# Shaping a nanobody against a heavy metal transport detoxification protein

The target is a heavy metal transport detoxification protein from Thermoanaerobacterium, or possibly one domain of it. The site is a largely helical surface with adjoining loops.

Target sequence: MIKDVKLNVEGLSCPDCSKKIEQALASQEGVKEAKVLFTTGVAKVKFDDGVIGLDKIKSVIKSFGFNVSD

Starting nanobody: QLQLVETGGGLVKPGGSLRLSCVVSGFTVYDYGMAWVRQAPGKELEWVSDIFAIIDIAYYADSVKGRFTISTDNAKNTLYLQMSSLKPEDTAVYYCARIAYSSGSGYAYWGQGTQVTVSS

A model of the two together, with the target as the first chain:
Amino acid sequence: MIKDVKLNVEGLSCPDCSKKIEQALASQEGVKEAKVLFTTGVAKVKFDDGVIGLDKIKSVIKSFGFNVSD
Amino acid sequence: QLQLVETGGGLVKPGGSLRLSCVVSGFTVYDYGMAWVRQAPGKELEWVSDIFAIIDIAYYADSVKGRFTISTDNAKNTLYLQMSSLKPEDTAVYYCARIAYSSGSGYAYWGQGTQVTVSS
């Protein structure tokens, strides 16, 4: 089922960093759309929860060295 | 406590090959972006390669592309750098580091480095 989630990405202040996270998320099977806004520190992700879980989406963002909360 | 330990450095002739290892404890290499960064004598730190194992993507500096391969063995929690076709200009101390874009330098937690010397 397609879900929309809004995640807080702590410490995000770099436009290039937000683009890398968007591309990494968009490359994952089951992710339909990803927008990462460095100005607000928000990641908006549309995904199929039958294909990819929210935990994996959070882990991708964390792998770049950011904290993530719902 | 977090620890990164590089091994595998040494003296090698031009055209030779060498594999560096970075054994990690305190965190999982699968979960974080990892990098190799080198410093030649009297030079600034130079980025060599990144890997984000969780998304299976690796990046390389132009100077090493086609000659070096970064990889992980997640069961051993180890990062590797396979170096081939080595040149004298590859002579440097090689460090492994965890990528942390939220930090000022872009890296957190460094190893102590391993010396690679390419000389006839």
């Amino acid at each position: 089922m397609i879900k929309d989630v809004k995640l807080n990405v702590e410490g995000l202040s770099c436009p290039d960093c937000s683009k890398k996270i968007e591309q990494a998320l968009a490359s994952q099977e089951g992710v339909k759309e990803a927008k990462v806004l460095f100005t607000t520190g928000v990641a908006k992700v549309k995904f199929d929860d039958g294909v990819i879980g929210l935990d994996k989406i959070k882990s991708v963002i964390k792998s770049f060295g950011f904290n993530v909360s719902d | 406590q977090l620890q990164l330990v590089e091994t595998g450095g040494g003296l090698v002739k031009p055209g030779g090959s060498l594999r560096l290892s970075c054994v990690v404890s305190g965190f999982t290499v699968y979960d974080y972006g990892m990098a190799w960064v080198r410093q030649a004598p009297g030079k600034e730190l130079e980025w060599v390669s990144d890997i984000f194992a969780i998304i299976d993507i690796a990046y390389y500096a132009d100077s090493v592309k086609g000659r070096f391969t970064i990889s992980t063995d997640n069961a051993k929690n180890t990062l590797y750098l396979q170096m081939s076709s080595l040149k004298p200009e590859d002579t440097a101390v090689y460090y492994c580091a965890r990528i942390a874009y939220s930090s000022g330098s872009g890296y957190a937690y460094w190893g102590q480095g391993t010396q690679v010397t390419v000389s006839s």

Numbering runs sequentially along each chain and follows no antibody scheme. Every structure and every shift in binding here is a computed prediction, untested by experiment.

The binder's three recognition loops, CDR1 to CDR3, gather around target S63 and F64. Each step changes the current lead, the best binder so far.

## Step 1: S102→T

Q: In CDR3, S102 hydrogen-bonds to the backbone of target G65 and rests against F66. Is S102→T likely to hurt the interaction?

A: No, predicted binding stays about the same, and serine remains. Threonine meets target G11 and F66 but loses the hydrogen bond, perhaps an even trade.

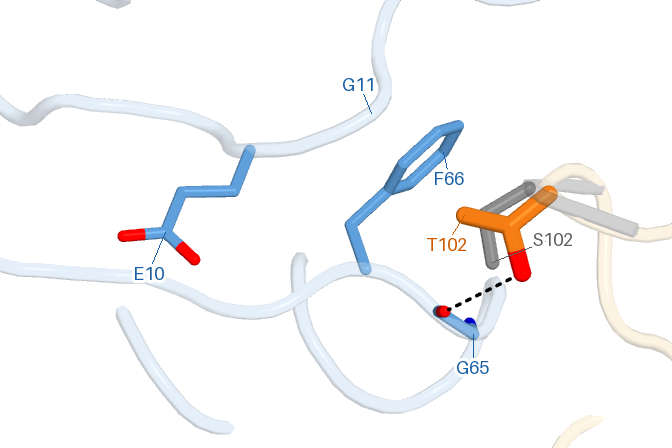
S102→T near target G11, G65 and F66, with the old side chain gray, the new one orange and target residues blue. These views use one predicted model apiece and draw its polar contacts as dashes; the discussion ignores those that don't recur across predictions.

## Step 2: F52→W

Q: In CDR2, F52 lies against target S63 and F64. What is your verdict on F52→W: tighter, looser or the same?

A: About the same, by prediction, so phenylalanine stays. Tryptophan keeps both contacts and adds a hydrogen bond to the target's S63 backbone. Either aromatic ring seems adequate.

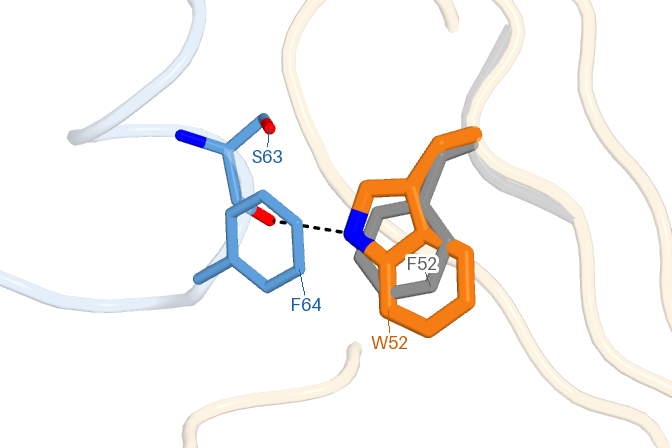
F52→W beside target S63 and F64.

## Step 3: I54→N

Q: CDR2's I54 nestles against target K56, S59 and V60. Does I54→N disrupt association?

A: Yes, modelled binding weakens, and the change is dropped. The variant cannot be placed reliably. Polar asparagine probably suits target V60 and the hydrocarbon stem of K56 less well.

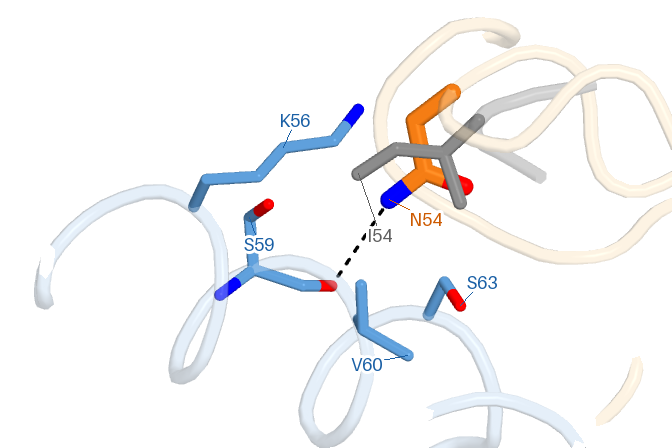
I54→N beside target K56, S59 and V60.

## Step 4: A100→D

Q: CDR3's A100 only grazes target F64 and G65. True or false: the A100→D variant and the current lead bind about equally?

A: False; it is predicted to bind better and becomes the current lead. Aspartate grazes the same residues, so the contacts do not explain the gain.

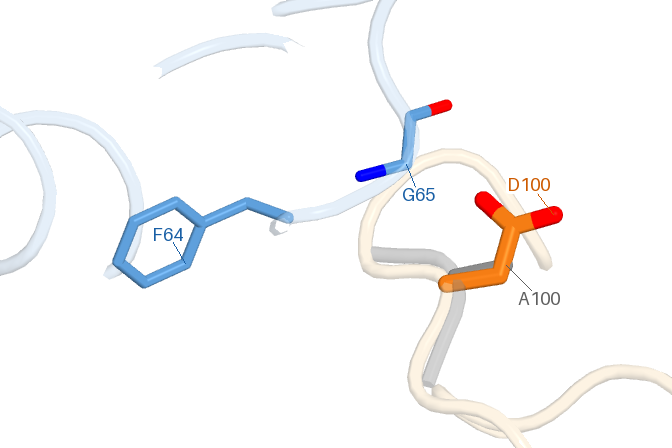
A100→D beside target F64 and G65.

## Step 5: G33→N, I54→Q and I99→S

Q: CDR1's G33 shares a backbone hydrogen bond with target S63, I54 covers target K56, S59 and V60, and CDR3's I99 skims target S63 to G65. Are G33→N, I54→Q and I99→S together likely to hurt?

A: Yes, predicted binding falls sharply, and none is kept. No dependable arrangement emerges. Crowding at 33 or lost hydrophobic contact could contribute, but their effects cannot be separated.

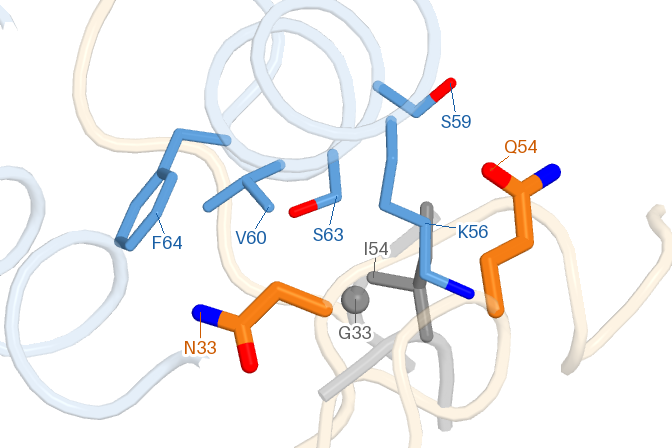
I54→Q and G33→N near target K56, S59, V60 and S63.

## Step 6: D31→Q, Y32→T and I99→T

Q: In CDR1, D31 brushes target S59 and S63, and Y32 brushes target K62 and S63; binder I99 skims target S63 to G65. With D31→Q, Y32→T and I99→T, is binding tighter, looser or the same?

A: Much looser, as computed, so the current lead stands. The variant has no trustworthy placement. These lightly contacting residues may help shape the binder's loops.

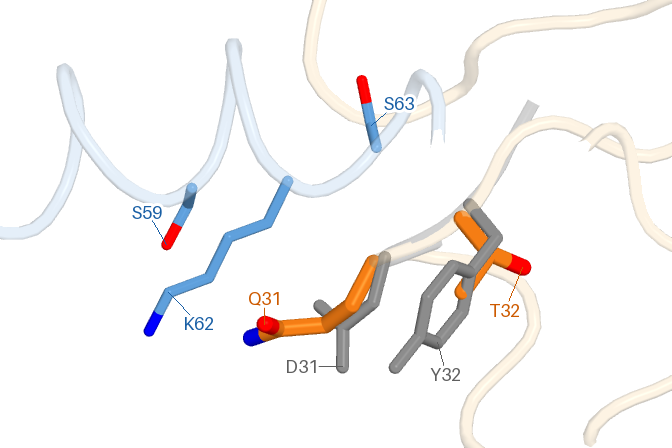
D31→Q and Y32→T near target S59, K62 and S63.

## Step 7: I55→Y, Y101→V and S102→T

Q: CDR2's I55 meets target A24, Q28 and V60. CDR3's Y101 lies against target C17, K20, F64 and F66, hydrogen-bonding to K20 and the F64 backbone. Binder S102 engages target G65 and F66. Do I55→Y, Y101→V and S102→T disrupt association?

A: Yes, severely in the prediction, and all are discarded. The new contacts are uncertain. Since S102→T alone is tolerated, suspicion falls on extra bulk at 55 or valine at 101.

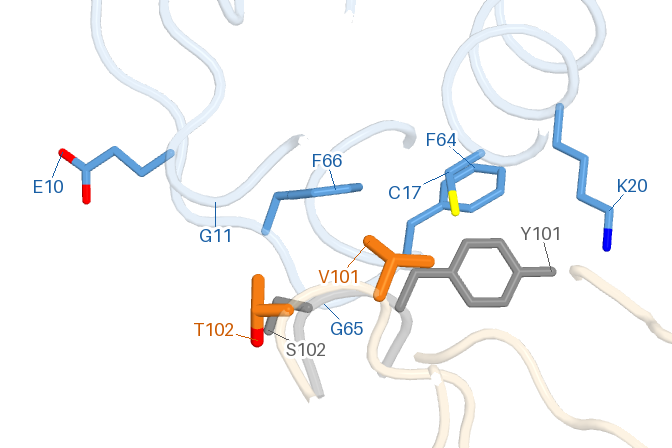
Y101→V and S102→T near target C17, K20, F64, G65 and F66.

## Step 8: D100→T

Q: Binder D100 makes only glancing contact with target F64 and G65. True or false: D100→T leaves binding about equal?

A: False; predicted binding is far worse, and aspartate stays. Threonine settles against target G65, which does not explain the loss. Aspartate outperforms both alanine and threonine, possibly through charge or loop shape.

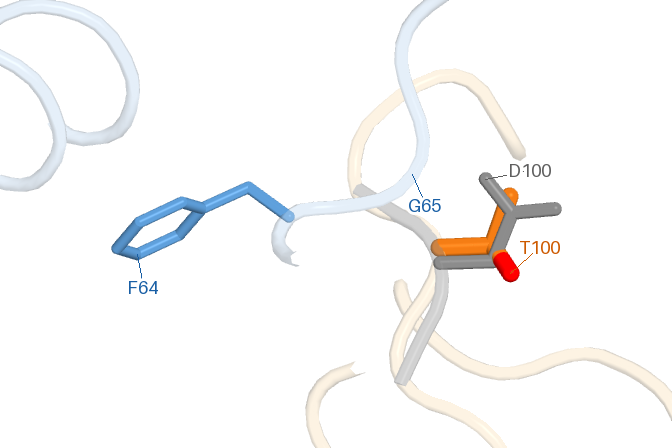
D100→T beside target F64 and G65.

## Step 9: D31→Y, F52→R and Y101→V

Q: Binder D31 brushes target S59 and S63, F52 covers target S63 and F64, and Y101 engages target C17, K20, F64 and F66. Would you expect D31→Y, F52→R and Y101→V to hurt?

A: Yes, the computed loss is large, and the current lead holds. No reliable complex emerges. Removing two aromatic rings from around target F64 is one plausible cause.

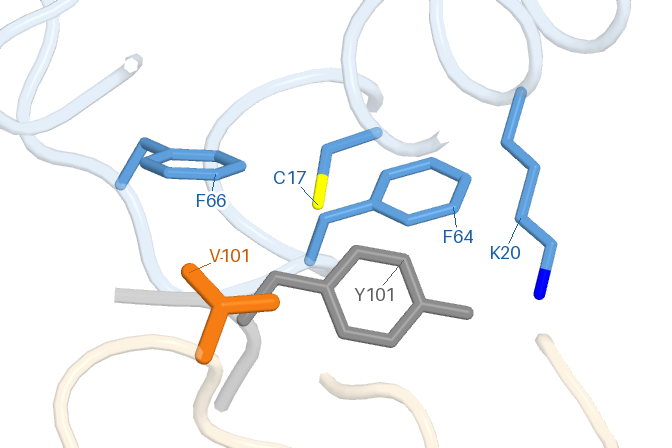
Y101→V near target C17, K20, F64 and F66, with the variant laid onto the earlier design's pose.

## Step 10: Y59→W

Q: CDR2's Y59 has no lasting contact with the target. Your verdict on Y59→W: tighter, looser or the same?

A: About the same in the model, so tyrosine stays. Tryptophan reaches target K20, and binder D50 gains a salt bridge to that lysine, yet these additions bring no clear benefit.

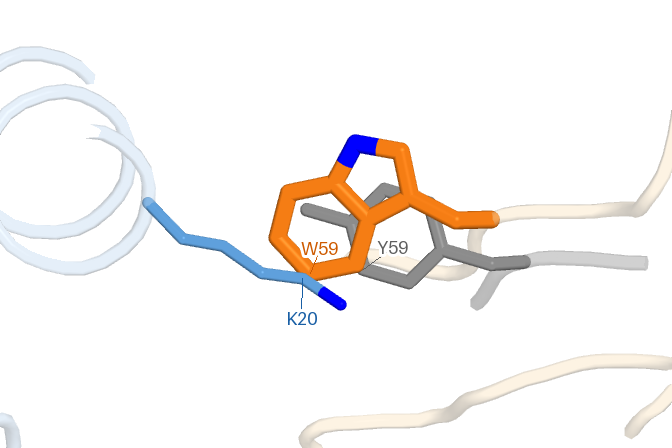
Y59→W beside target K20.

## Step 11: V29→I, I99→E and Y101→F

Q: CDR1's V29 makes no consistent target contact, I99 skims target S63 to G65, and Y101 engages target C17, K20, F64 and F66. Do V29→I, I99→E and Y101→F disrupt association?

A: Yes, predicted binding weakens, and none is retained. I29 still lacks steady contact, E99 grazes target F64, and F101 keeps tyrosine's contacts except the hydrogen bond to target K20. That loss, or a charge at 99, may be responsible.

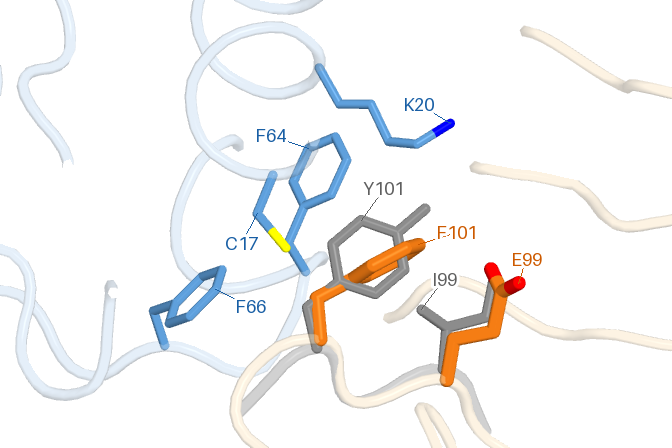
Y101→F and I99→E near target C17, K20, F64 and F66.

## Step 12: G33→S

Q: Binder G33 hydrogen-bonds to target S63, backbone to backbone. True or false: the G33→S variant and the current lead bind about equally?

A: False; it is expected to bind far worse, and glycine stays. The variant cannot be positioned with confidence. Such a close backbone approach probably leaves no room for a side chain.

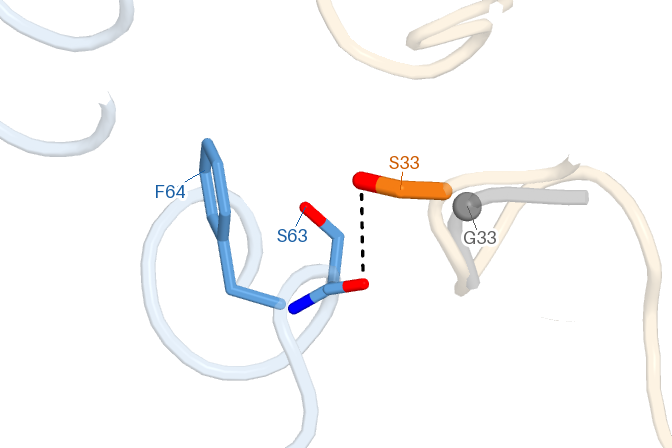
G33→S beside target S63 and F64.

## Step 13: Y101→E

Q: Binder Y101 lies against target C17, K20, F64 and F66, with hydrogen bonds to K20 and F64. Is Y101→E likely to hurt?

A: No, predicted binding is about level, and the current lead stands. Glutamate retains contact with target C17, F64 and F66, keeps the backbone bond and forms a salt bridge with K20. The ring appears dispensable.

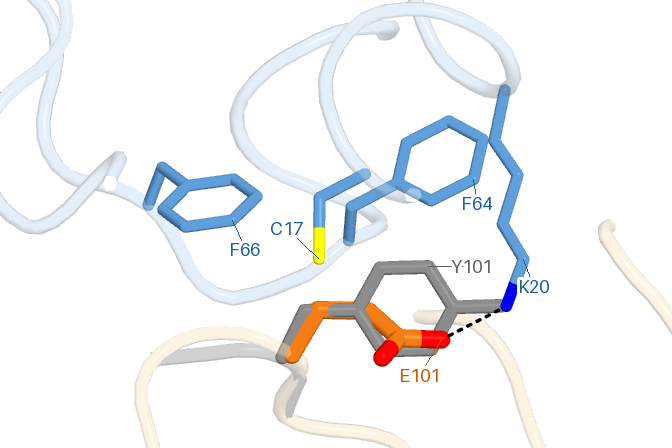
Y101→E among target C17, K20, F64 and F66.

## Step 14: I55→V, I99→V and Y101→E

Q: Binder I55 meets target A24, Q28 and V60, I99 skims target S63 to G65, and Y101 engages target C17, K20, F64 and F66. With I55→V, I99→V and Y101→E: tighter, looser or the same?

A: Tighter, by prediction, and all three enter the current lead. V55 keeps isoleucine's partners, while V99 grazes target S63 and F64. E101 holds target C17, F64 and F66, backbone bond included, without the salt bridge. The smaller valines may ease the fit, but no single change earns the credit.

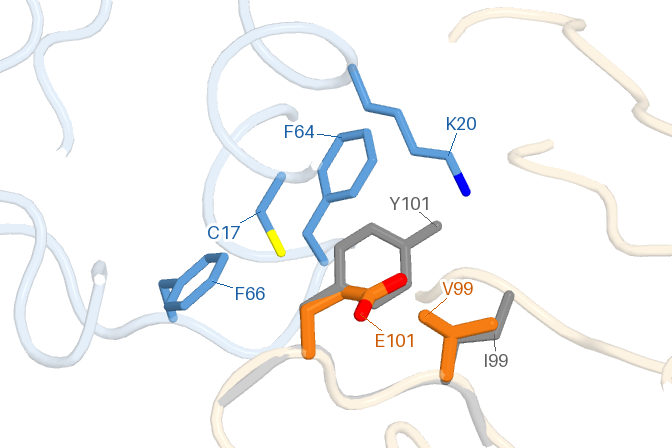
Y101→E and I99→V near target C17, K20, F64 and F66.

## Step 15: E101→V

Q: Binder E101 touches target C17, F64 and F66 and bonds to the F64 backbone. Does E101→V disrupt association?

A: Yes, modelled binding drops steeply, and glutamate stays. Valine makes the same contacts, so they offer no explanation. Unlike tyrosine and glutamate, it is short, nonpolar and branched beside the backbone, any of which might matter.

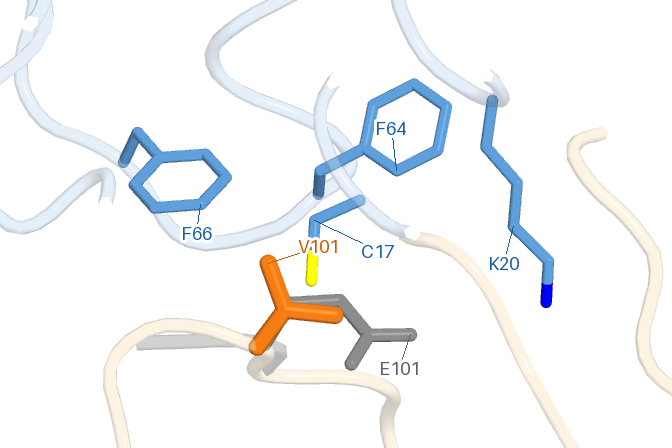
E101→V among target C17, K20, F64 and F66.

## Step 16: Y59→W

Q: Binder Y59 now lightly brushes target Q23. True or false: the Y59→W variant and the current lead bind about equally?

A: False; it is predicted to bind better and becomes the current lead. Tryptophan's broad ring rests against target K20 and Q23. The same change is neutral in step 10, suggesting that the changes adopted since then position it more usefully.

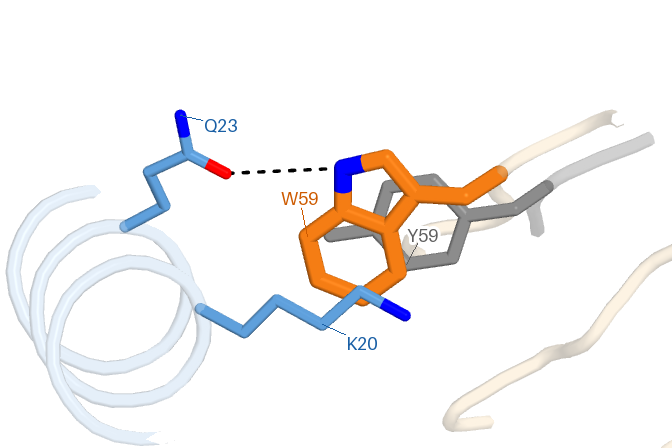
Y59→W beside target K20 and Q23.

## The resulting design

The best design carries I55→V, Y59→W, I99→V, A100→D and Y101→E. It is predicted to bind far better than the starting nanobody, with a confidently modelled interface.

Final sequence: QLQLVETGGGLVKPGGSLRLSCVVSGFTVYDYGMAWVRQAPGKELEWVSDIFAIVDIAWYADSVKGRFTISTDNAKNTLYLQMSSLKPEDTAVYYCARVDESSGSGYAYWGQGTQVTVSS

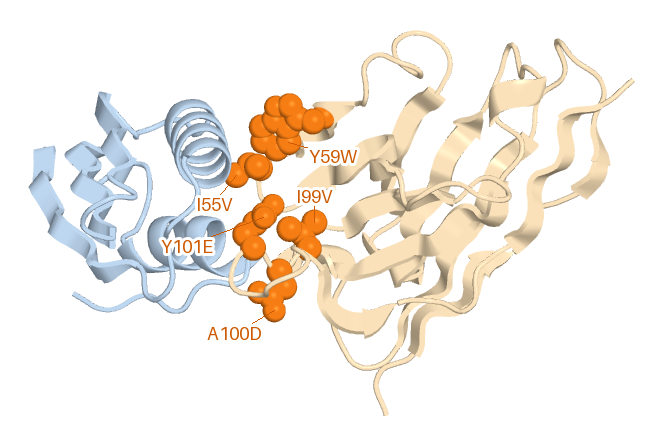
The whole final complex, with the target pale blue, the binder pale orange and side chains that differ from the start as orange spheres.

## What this target wants

The predictions favor hydrogen bonds to the target's S63, F64 and G65 backbone, supplied by binder G33, E101 and S102. They favor glycine at 33 and accept glutamate or tyrosine at 101, and serine or threonine at 102.

In CDR2, they favor an aromatic ring at 52 against target F64, and aliphatic side chains at 54, 55 and 57 over target V60 and A24. Target K20 pairs with binder D50 and lies against W59, whose benefit depends on the surrounding sequence. In CDR3, aspartate is favored at 100 despite scant contact, and valine or isoleucine suits 99.

The predictions argue against serine at 33, asparagine at 54, threonine at 100 and valine at 101. Polar residues at 99 also deserve caution, although they appear only alongside other changes.